Q: The target is an orphan lipoprotein from Pseudoalteromonas: MVKPLLSVFSLIIGLTGCNTSSPSKQDQVDTLSLCEKVEALINSAPSGFEPLKGAQTSTPFLTSWQAKAHLVGKQCQISNYSTGSTGYHCEQNFSSENLASHVFDTSKHLVESCLSTEWKAVKKKNTLQFSKAAQSPTLSLSKHDTFDKNKPWQVKLEISQ

The starting design is a 78-residue minibinder: SEEEDERAEKLIKELRKALRDFADKIDSPDFNPKKRQEIIQRFLKLYEKYKKIKFSDEAHIRAVEWNFSKFSKYIEAN

Computed backbone of the complex, before any changes:
């Protein structure tokens, strides 16, 4: 029966997926200063963030990779969308609105301190958007509700071109 | 158009609600394979709606695709 061999292959594929975490490469990017991470993301956006792609986390709905650079929590992802564009998405959920607001403000000040004065910030409802030129990526910092009742407040940083 | 944006925003709201309902159901002591399959069918129906919607804002497409990807990872984990 071929069925047991297919199960073994599936497990091997799953372990290979876990193995792509690249802990040493993750550690190298994690030792960069916060502004160095911001610059790495901005500079790599034209290549679809290629040097910052970690383990592949693709689903049938979205081609994606773990992102090596973490700016807002550890749930950071690079995704290829059906539009042909590639985006960086980093998020953190909180049990407290006050914690989320604090992290939003801290992240806002971080991004502002890393970007030159050429970057314009525009506020839209719960989103603060930073942009410079049409060819440059856009950075969006936002607050959202979540689907997790235990951690209903979220801060999200998105970088897209 | 405004109409396209409204339909997209409605779909995103439906997706987030479906994800929230799923998260609540997996914590329920009576969660079972039949309820899991019902959730999968709900998301597949939302995916069929997505394929029919014309999007004028790329941010809406990203939000939808990210939420479907999140569903896929969540169902795989549970």
């Amino acid at each position: 029966m071929v069925k047991p061999l297919l199960s073994v292959f599936s497990l091997i594929i799953g372990l290979t997926g876990c193995n792509t975490s690249s802990p040493s490469k993750q550690d190298q990017v994690d030792t960069l200063s916060l502004c160095e991470k911001v610059e790495a993301l901005i500079n790599s956006a034209p290549s679809g963030f290629e040097p910052l792609k970690g383990a592949q986390t693709s689903t049938p709905f979205l081609t994606s990779w773990q992102a090596k650079a973490h700016l807002v929590g550890k749930q950071c992802q690079i995704s290829n969308y059906s539009t042909g564009s590639t985006g960086y998405h980093c998020e953190q959920n909180f049990s407290s609105e006050n914690l989320a607001s604090h992290v939003f403000d801290t992240s806002k000040h971080l991004v502002e301190s890393c970007l030159s004065t050429e970057w314009k910030a525009v506020k839209k409802k719960n989103t603060l958007q930073f942009s410079k030129a049409a060819q440059s990526p856009t950075l969006s910092l936002s607050k959202h509700d979540t689907f997790d009742k235990n951690k209903p407040w979220q801060v999200k940083l998105e970088i897209s071109q | 158009s405004e109409e396209e944006d409204e339909r997209a925003e409605k779909l995103i709201k439906e997706l987030r609600k479906a994800l929230r309902d799923f998260a609540d159901k997996i914590d329920s002591p009576d969660f079972n394979p039949k309820k899991r399959q019902e959730i999968i069918q709900r998301f597949l129906k939302l995916y069929e709606k997505y394929k029919k919607i014309k999007f004028s804002d790329e941010a809406h497409i990203r939000a939808v695709e990210w939420n479907f990807s999140k569903f896929s990872k969540y169902i795989e984990a549970n």

Where do they meet?

A: The binder's helix 3 lies across target strands bearing Y81, H89, E91 and E158, and loops bearing T59, F61, L62, S82 and T83. Helix 2 also reaches the target's F61, while helix 1 meets the target loop containing F147 and K149. All structures and outcomes here come from computational prediction, not from measurement.

Q: What does S72N do in helix 3?

A: It is predicted to be tolerated. Asparagine, like serine, is small and polar, and rests against the target's T59 and F61. The starting design remains the running best, since only gains are carried forward.

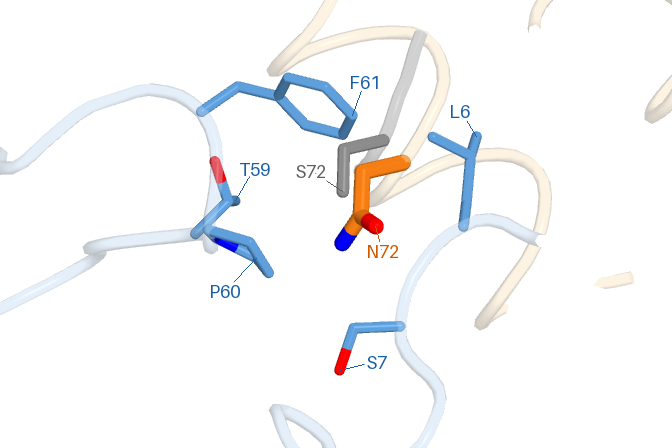
S72N near target T59, P60 and F61, with the old side chain gray, the new one orange and target residues blue. In every panel, a dashed line is a polar contact in that particular model; the text follows the consensus of the predictions, so the two can differ.

Q: And L19S, in helix 1?

A: The prediction hardly moves. Serine offers much less nonpolar surface than leucine but still touches the target's F147. Elsewhere, binder R62 picks up target S160, and binder S72 leaves target T59.

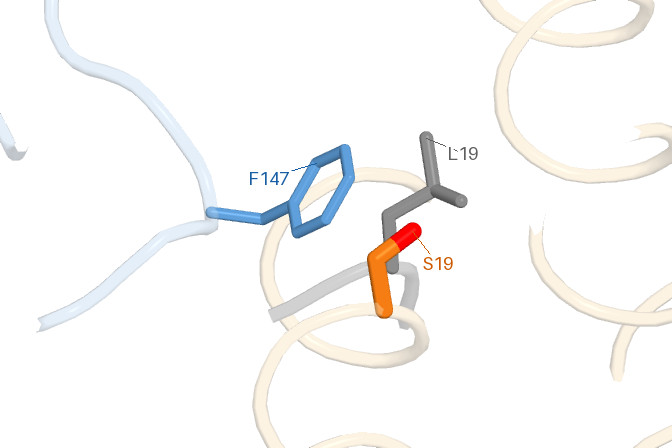
L19S beside the target's F147.

Q: What about L19Y, R20I and Y47K together?

A: The combination is predicted to be neutral. Tyrosine at 19 keeps the contact with target F147, while isoleucine at 20 trades that ring for target K149. In helix 2, lysine at 47 lies against target F61 as tyrosine does.

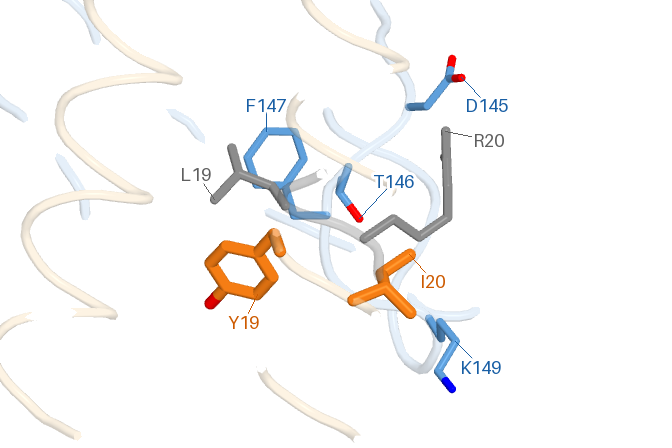
R20I and L19Y by the target's D145, T146, F147 and K149.

Q: How does W66I fare in helix 3?

A: It brings a predicted gain and becomes the running best. Tryptophan lies against the target's H89 and E91, whereas isoleucine sits against Y81 and H89. A compact, branched side chain may fit these strands better than a broad ring. The gain comes although binder K73 loses its hydrogen bond to target Q77.

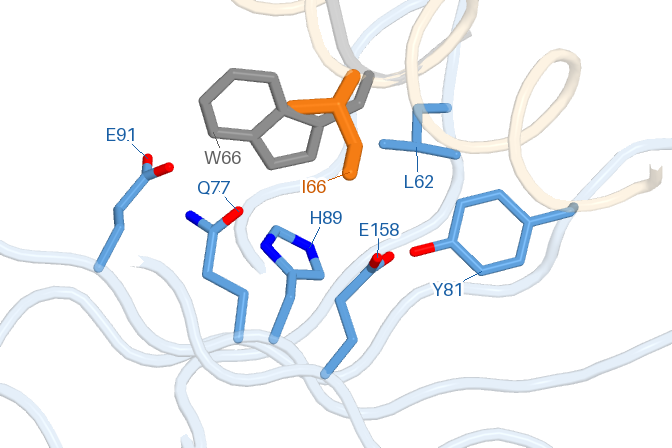
W66I among the target's L62, Y81, H89 and E91.

Q: With I66 in place, what does I61L do?

A: No real change is predicted. Either isomer gives helix 3 a nonpolar contact with target T83. Binder E58 adds hydrogen bonds to target T83 and S85, without evident benefit.

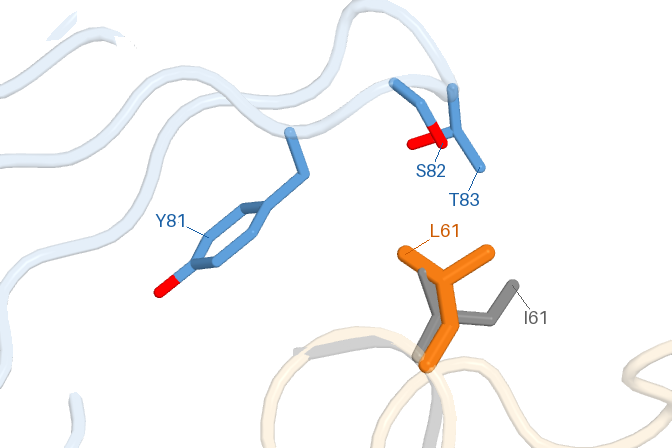
I61L near the target's Y81, S82 and T83.

Q: What happens with Y47M, Y50N and R62Y?

A: This variant is predicted to bind more weakly. Methionine at 47 keeps target F61, but position 50 loses its faint touch on target S82. Tyrosine at 62 lies along target Y81 and T83 and hydrogen-bonds to S85, giving up arginine's salt bridge to E158. That exchange may matter, though the trial cannot separate the mutations.

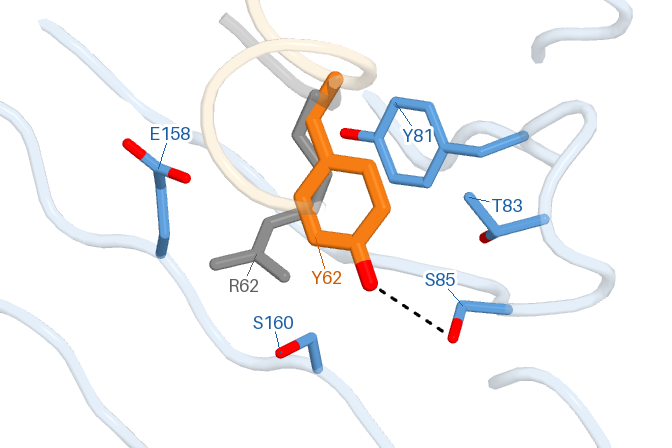
R62Y with the target's Y81, T83, S85 and E158.

Q: And the charge reversal E38K, in helix 2?

A: It is predicted to be tolerated. Neither side chain makes lasting contact with the target, which probably explains the indifference to charge.

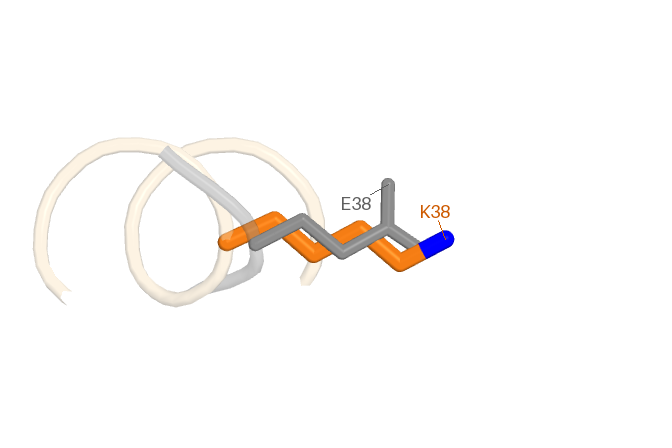
E38K, with no target residue near enough to draw.

Q: What does R62Q do alone?

A: The result is a predicted loss. Glutamine stays against target Y81 and hydrogen-bonds to S85, but, being neutral, cannot form the salt bridge to E158. A shorter polar side chain apparently offers too little in return.

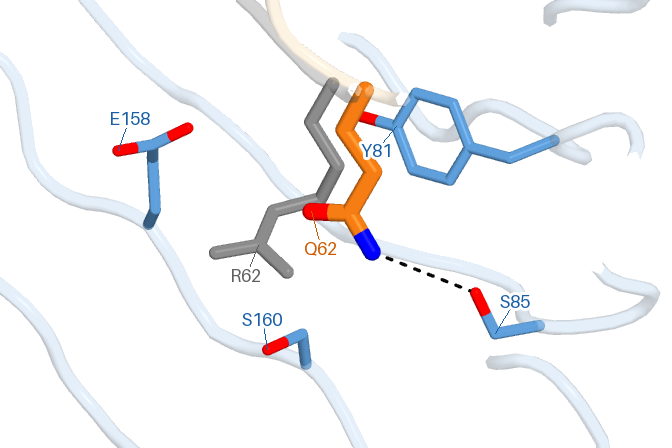
R62Q near the target's Y81, S85 and E158.

Q: How about I66R?

A: It comes out level with the running best in the prediction. Arginine keeps the contact with target H89 and loses that with Y81, so touching Y81 cannot be the whole explanation for isoleucine's advantage over tryptophan.

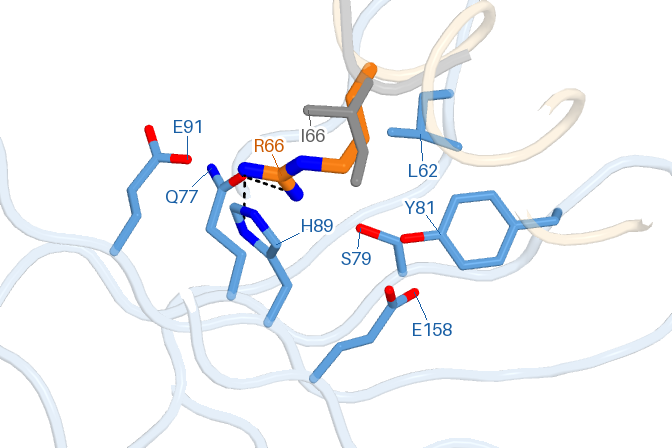
I66R among the target's Y81, H89, E91 and E158.

Q: What comes of Y50R, R62L and E65K?

A: They are predicted to be severely damaging. The binder can no longer be placed reliably, so its new contacts are unknown. In the running best, binder R62 pairs with target E158, binder E65 hydrogen-bonds to the backbone and side chain of target S82, and binder Y50 grazes that serine. Disturbing these together may remove a polar anchor.

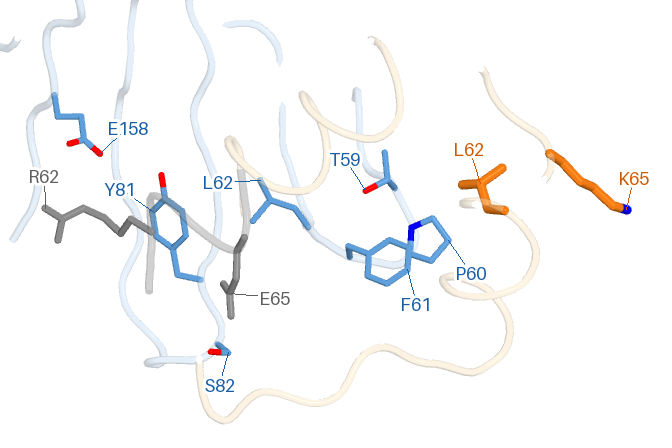
E65K and R62L, with the variant laid onto the earlier design's pose, near target Y81, S82 and E158.

Q: And R62F by itself?

A: Phenylalanine is predicted to be tolerated. It gives up the salt bridge to target E158 and rests on Y81 and S85. The charge is therefore dispensable here, perhaps because an aromatic ring supplies packing that glutamine cannot.

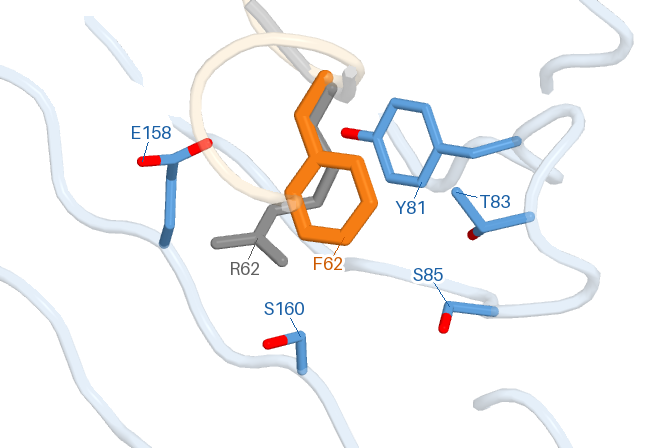
R62F beside the target's Y81, S85 and E158.

Q: What does K73N do, toward the end of helix 3?

A: It makes little predicted difference. Lysine leans on target T59 and the shorter asparagine only brushes it, suggesting that this contact contributes little. The running best still carries W66I alone.

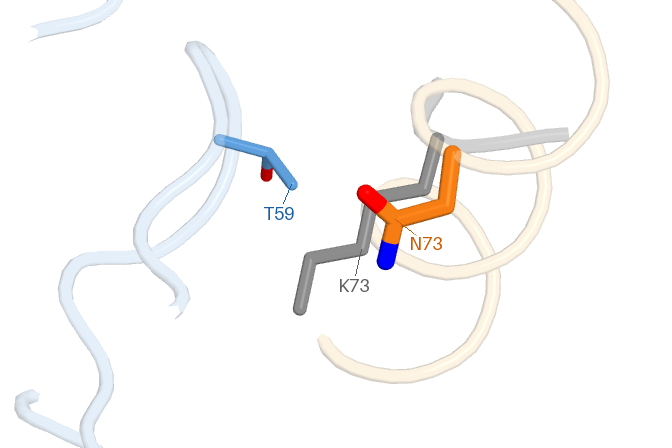
K73N near target T59, with the old binder laid onto the new pose.

Q: What about L19I, I61L and S69A?

A: Neither gain nor loss is predicted. Positions 19 and 61 keep their nonpolar contacts with target F147 and T83, respectively. Alanine at 69 stays against target L62 but lacks the hydroxyl that bonds to T59, and binder F68 parts from target F61. New hydrogen bonds from binder E58 to target T83 and S85 might compensate.

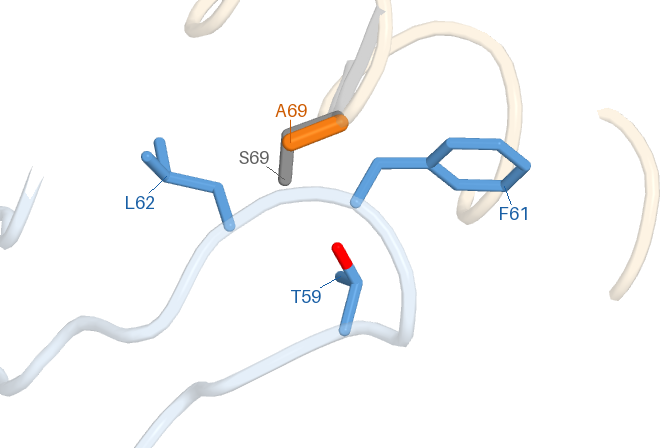
S69A by the target's T59, F61 and L62.

Q: How do E58S, R62F and I66K fare together?

A: They cause a large predicted loss, leaving no dependable model of the complex. The replaced residues all sit in helix 3, where they engage target T83, Y81, E158 and H89. Since R62F alone is tolerated, the cause presumably lies in the other mutations or in altering these neighbors at once.

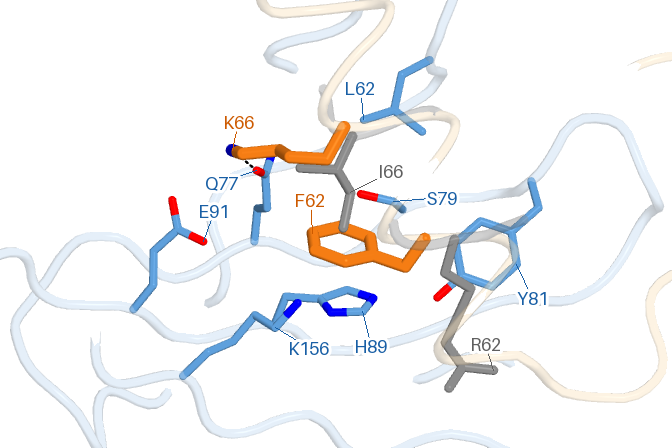
R62F and I66K with the target's Y81, H89, E91 and K156.

Q: And R20I, I66S and K73N?

A: This set is predicted to be advantageous, and all three enter the running best. Isoleucine at 20 keeps target F147 and adds T146. Serine at 66 loses target H89 and merely skims L62 and Y81, while asparagine at 73 scarcely reaches T59. Elsewhere, binder L44, R62 and K70 settle against target F61, E158 and F147, respectively. This trial cannot credit any one mutation.

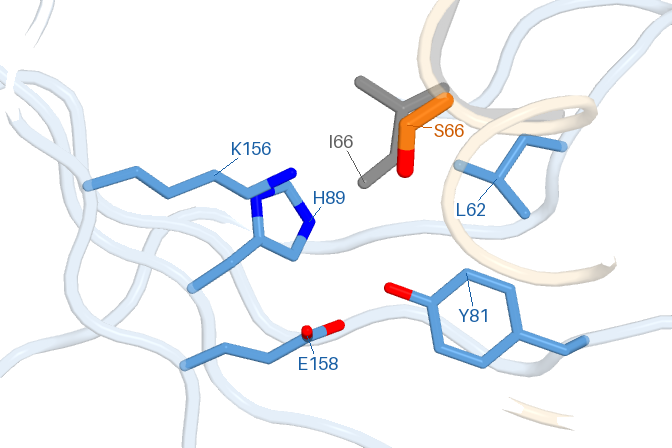
I66S among the target's L62, Y81 and H89.

Q: On that background, what does E65Q do?

A: The predicted outcome is unchanged. Glutamine preserves the hydrogen bonds to target S82, adds another to the backbone of F61, and touches L62 and Y81. Hydrogen bonding seems to matter more here than negative charge.

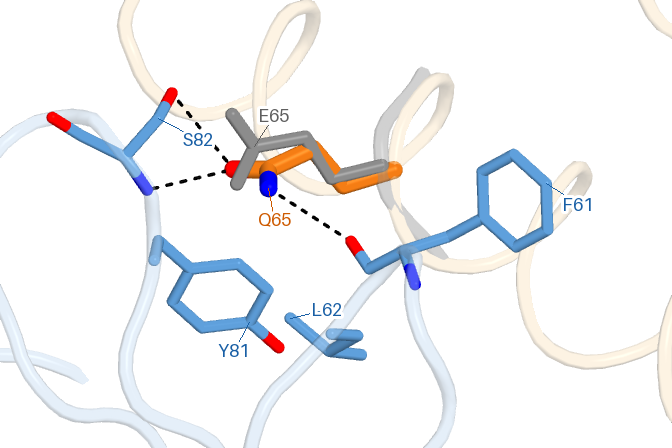
E65Q near the target's F61, L62, Y81 and S82.

Q: What about R16Q, in helix 1?

A: This mutation is predicted to be tolerated. Arginine lies against target H144 and hydrogen-bonds to it, while glutamine makes only glancing contact. That interaction appears expendable.

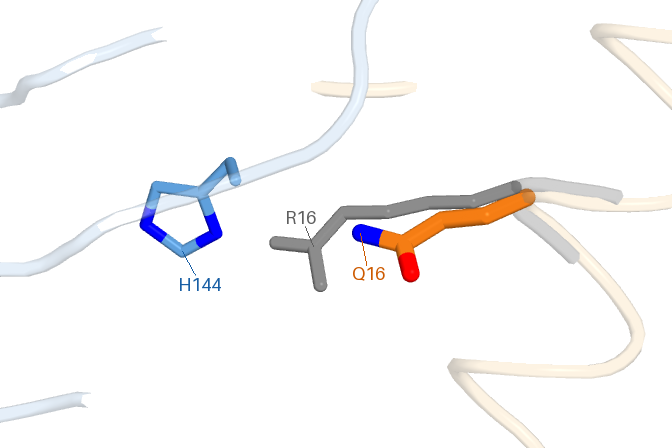
R16Q beside the target's H144.

Q: And S66I?

A: The variant is predicted to bind more tightly and becomes the running best. Isoleucine restores the packing against target Y81 and H89 that serine lacks, probably by filling the space with nonpolar surface. The earlier combined gain thus seems to come in spite of I66S.

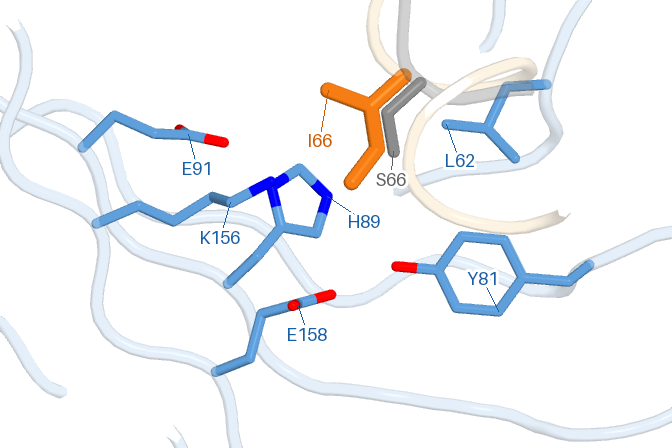
S66I with the target's L62, Y81, H89 and E91.

Q: Which design is best overall?

A: The one carrying R20I, W66I and K73N: SEEEDERAEKLIKELRKALIDFADKIDSPDFNPKKRQEIIQRFLKLYEKYKKIKFSDEAHIRAVEINFSKFSNYIEAN

It shows a large predicted gain over the start, and its interface is modelled with confidence.

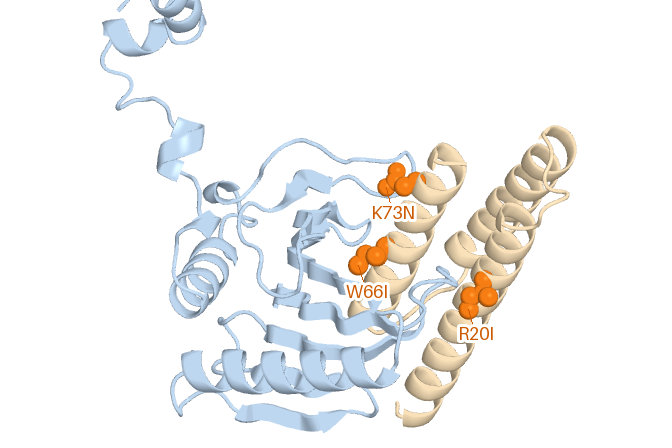
The whole final complex, target pale blue and binder pale orange, with side chains that differ from the start as orange spheres.

Q: What does this target want from a binder?

A: The predictions favor a helix laid across the target's strands, with its loop phenylalanines covered by largely nonpolar side chains. Binder F43, L44, Y47, F68 and S72 surround target F61, while binder L19, I20, A23, K70, F71 and Y74 gather around target F147.

The clearest preference is at binder position 66, facing target Y81 and H89: isoleucine is favored over bulky tryptophan and small serine, though arginine is tolerated. Position 62 suits arginine, which pairs with target E158, or phenylalanine, which rests on Y81 and S85. Position 65 takes glutamate or glutamine to hydrogen-bond with target S82. Binder I20 and N73 are favored as a pair; K73N alone is neutral, which points toward R20I without isolating it.

Binder positions 16, 19, 38, 61 and 72 accept the substitutions tried. The predictions argue against glutamine at 62, and most strongly against the combinations that replace R62 while putting lysine at 65 or 66.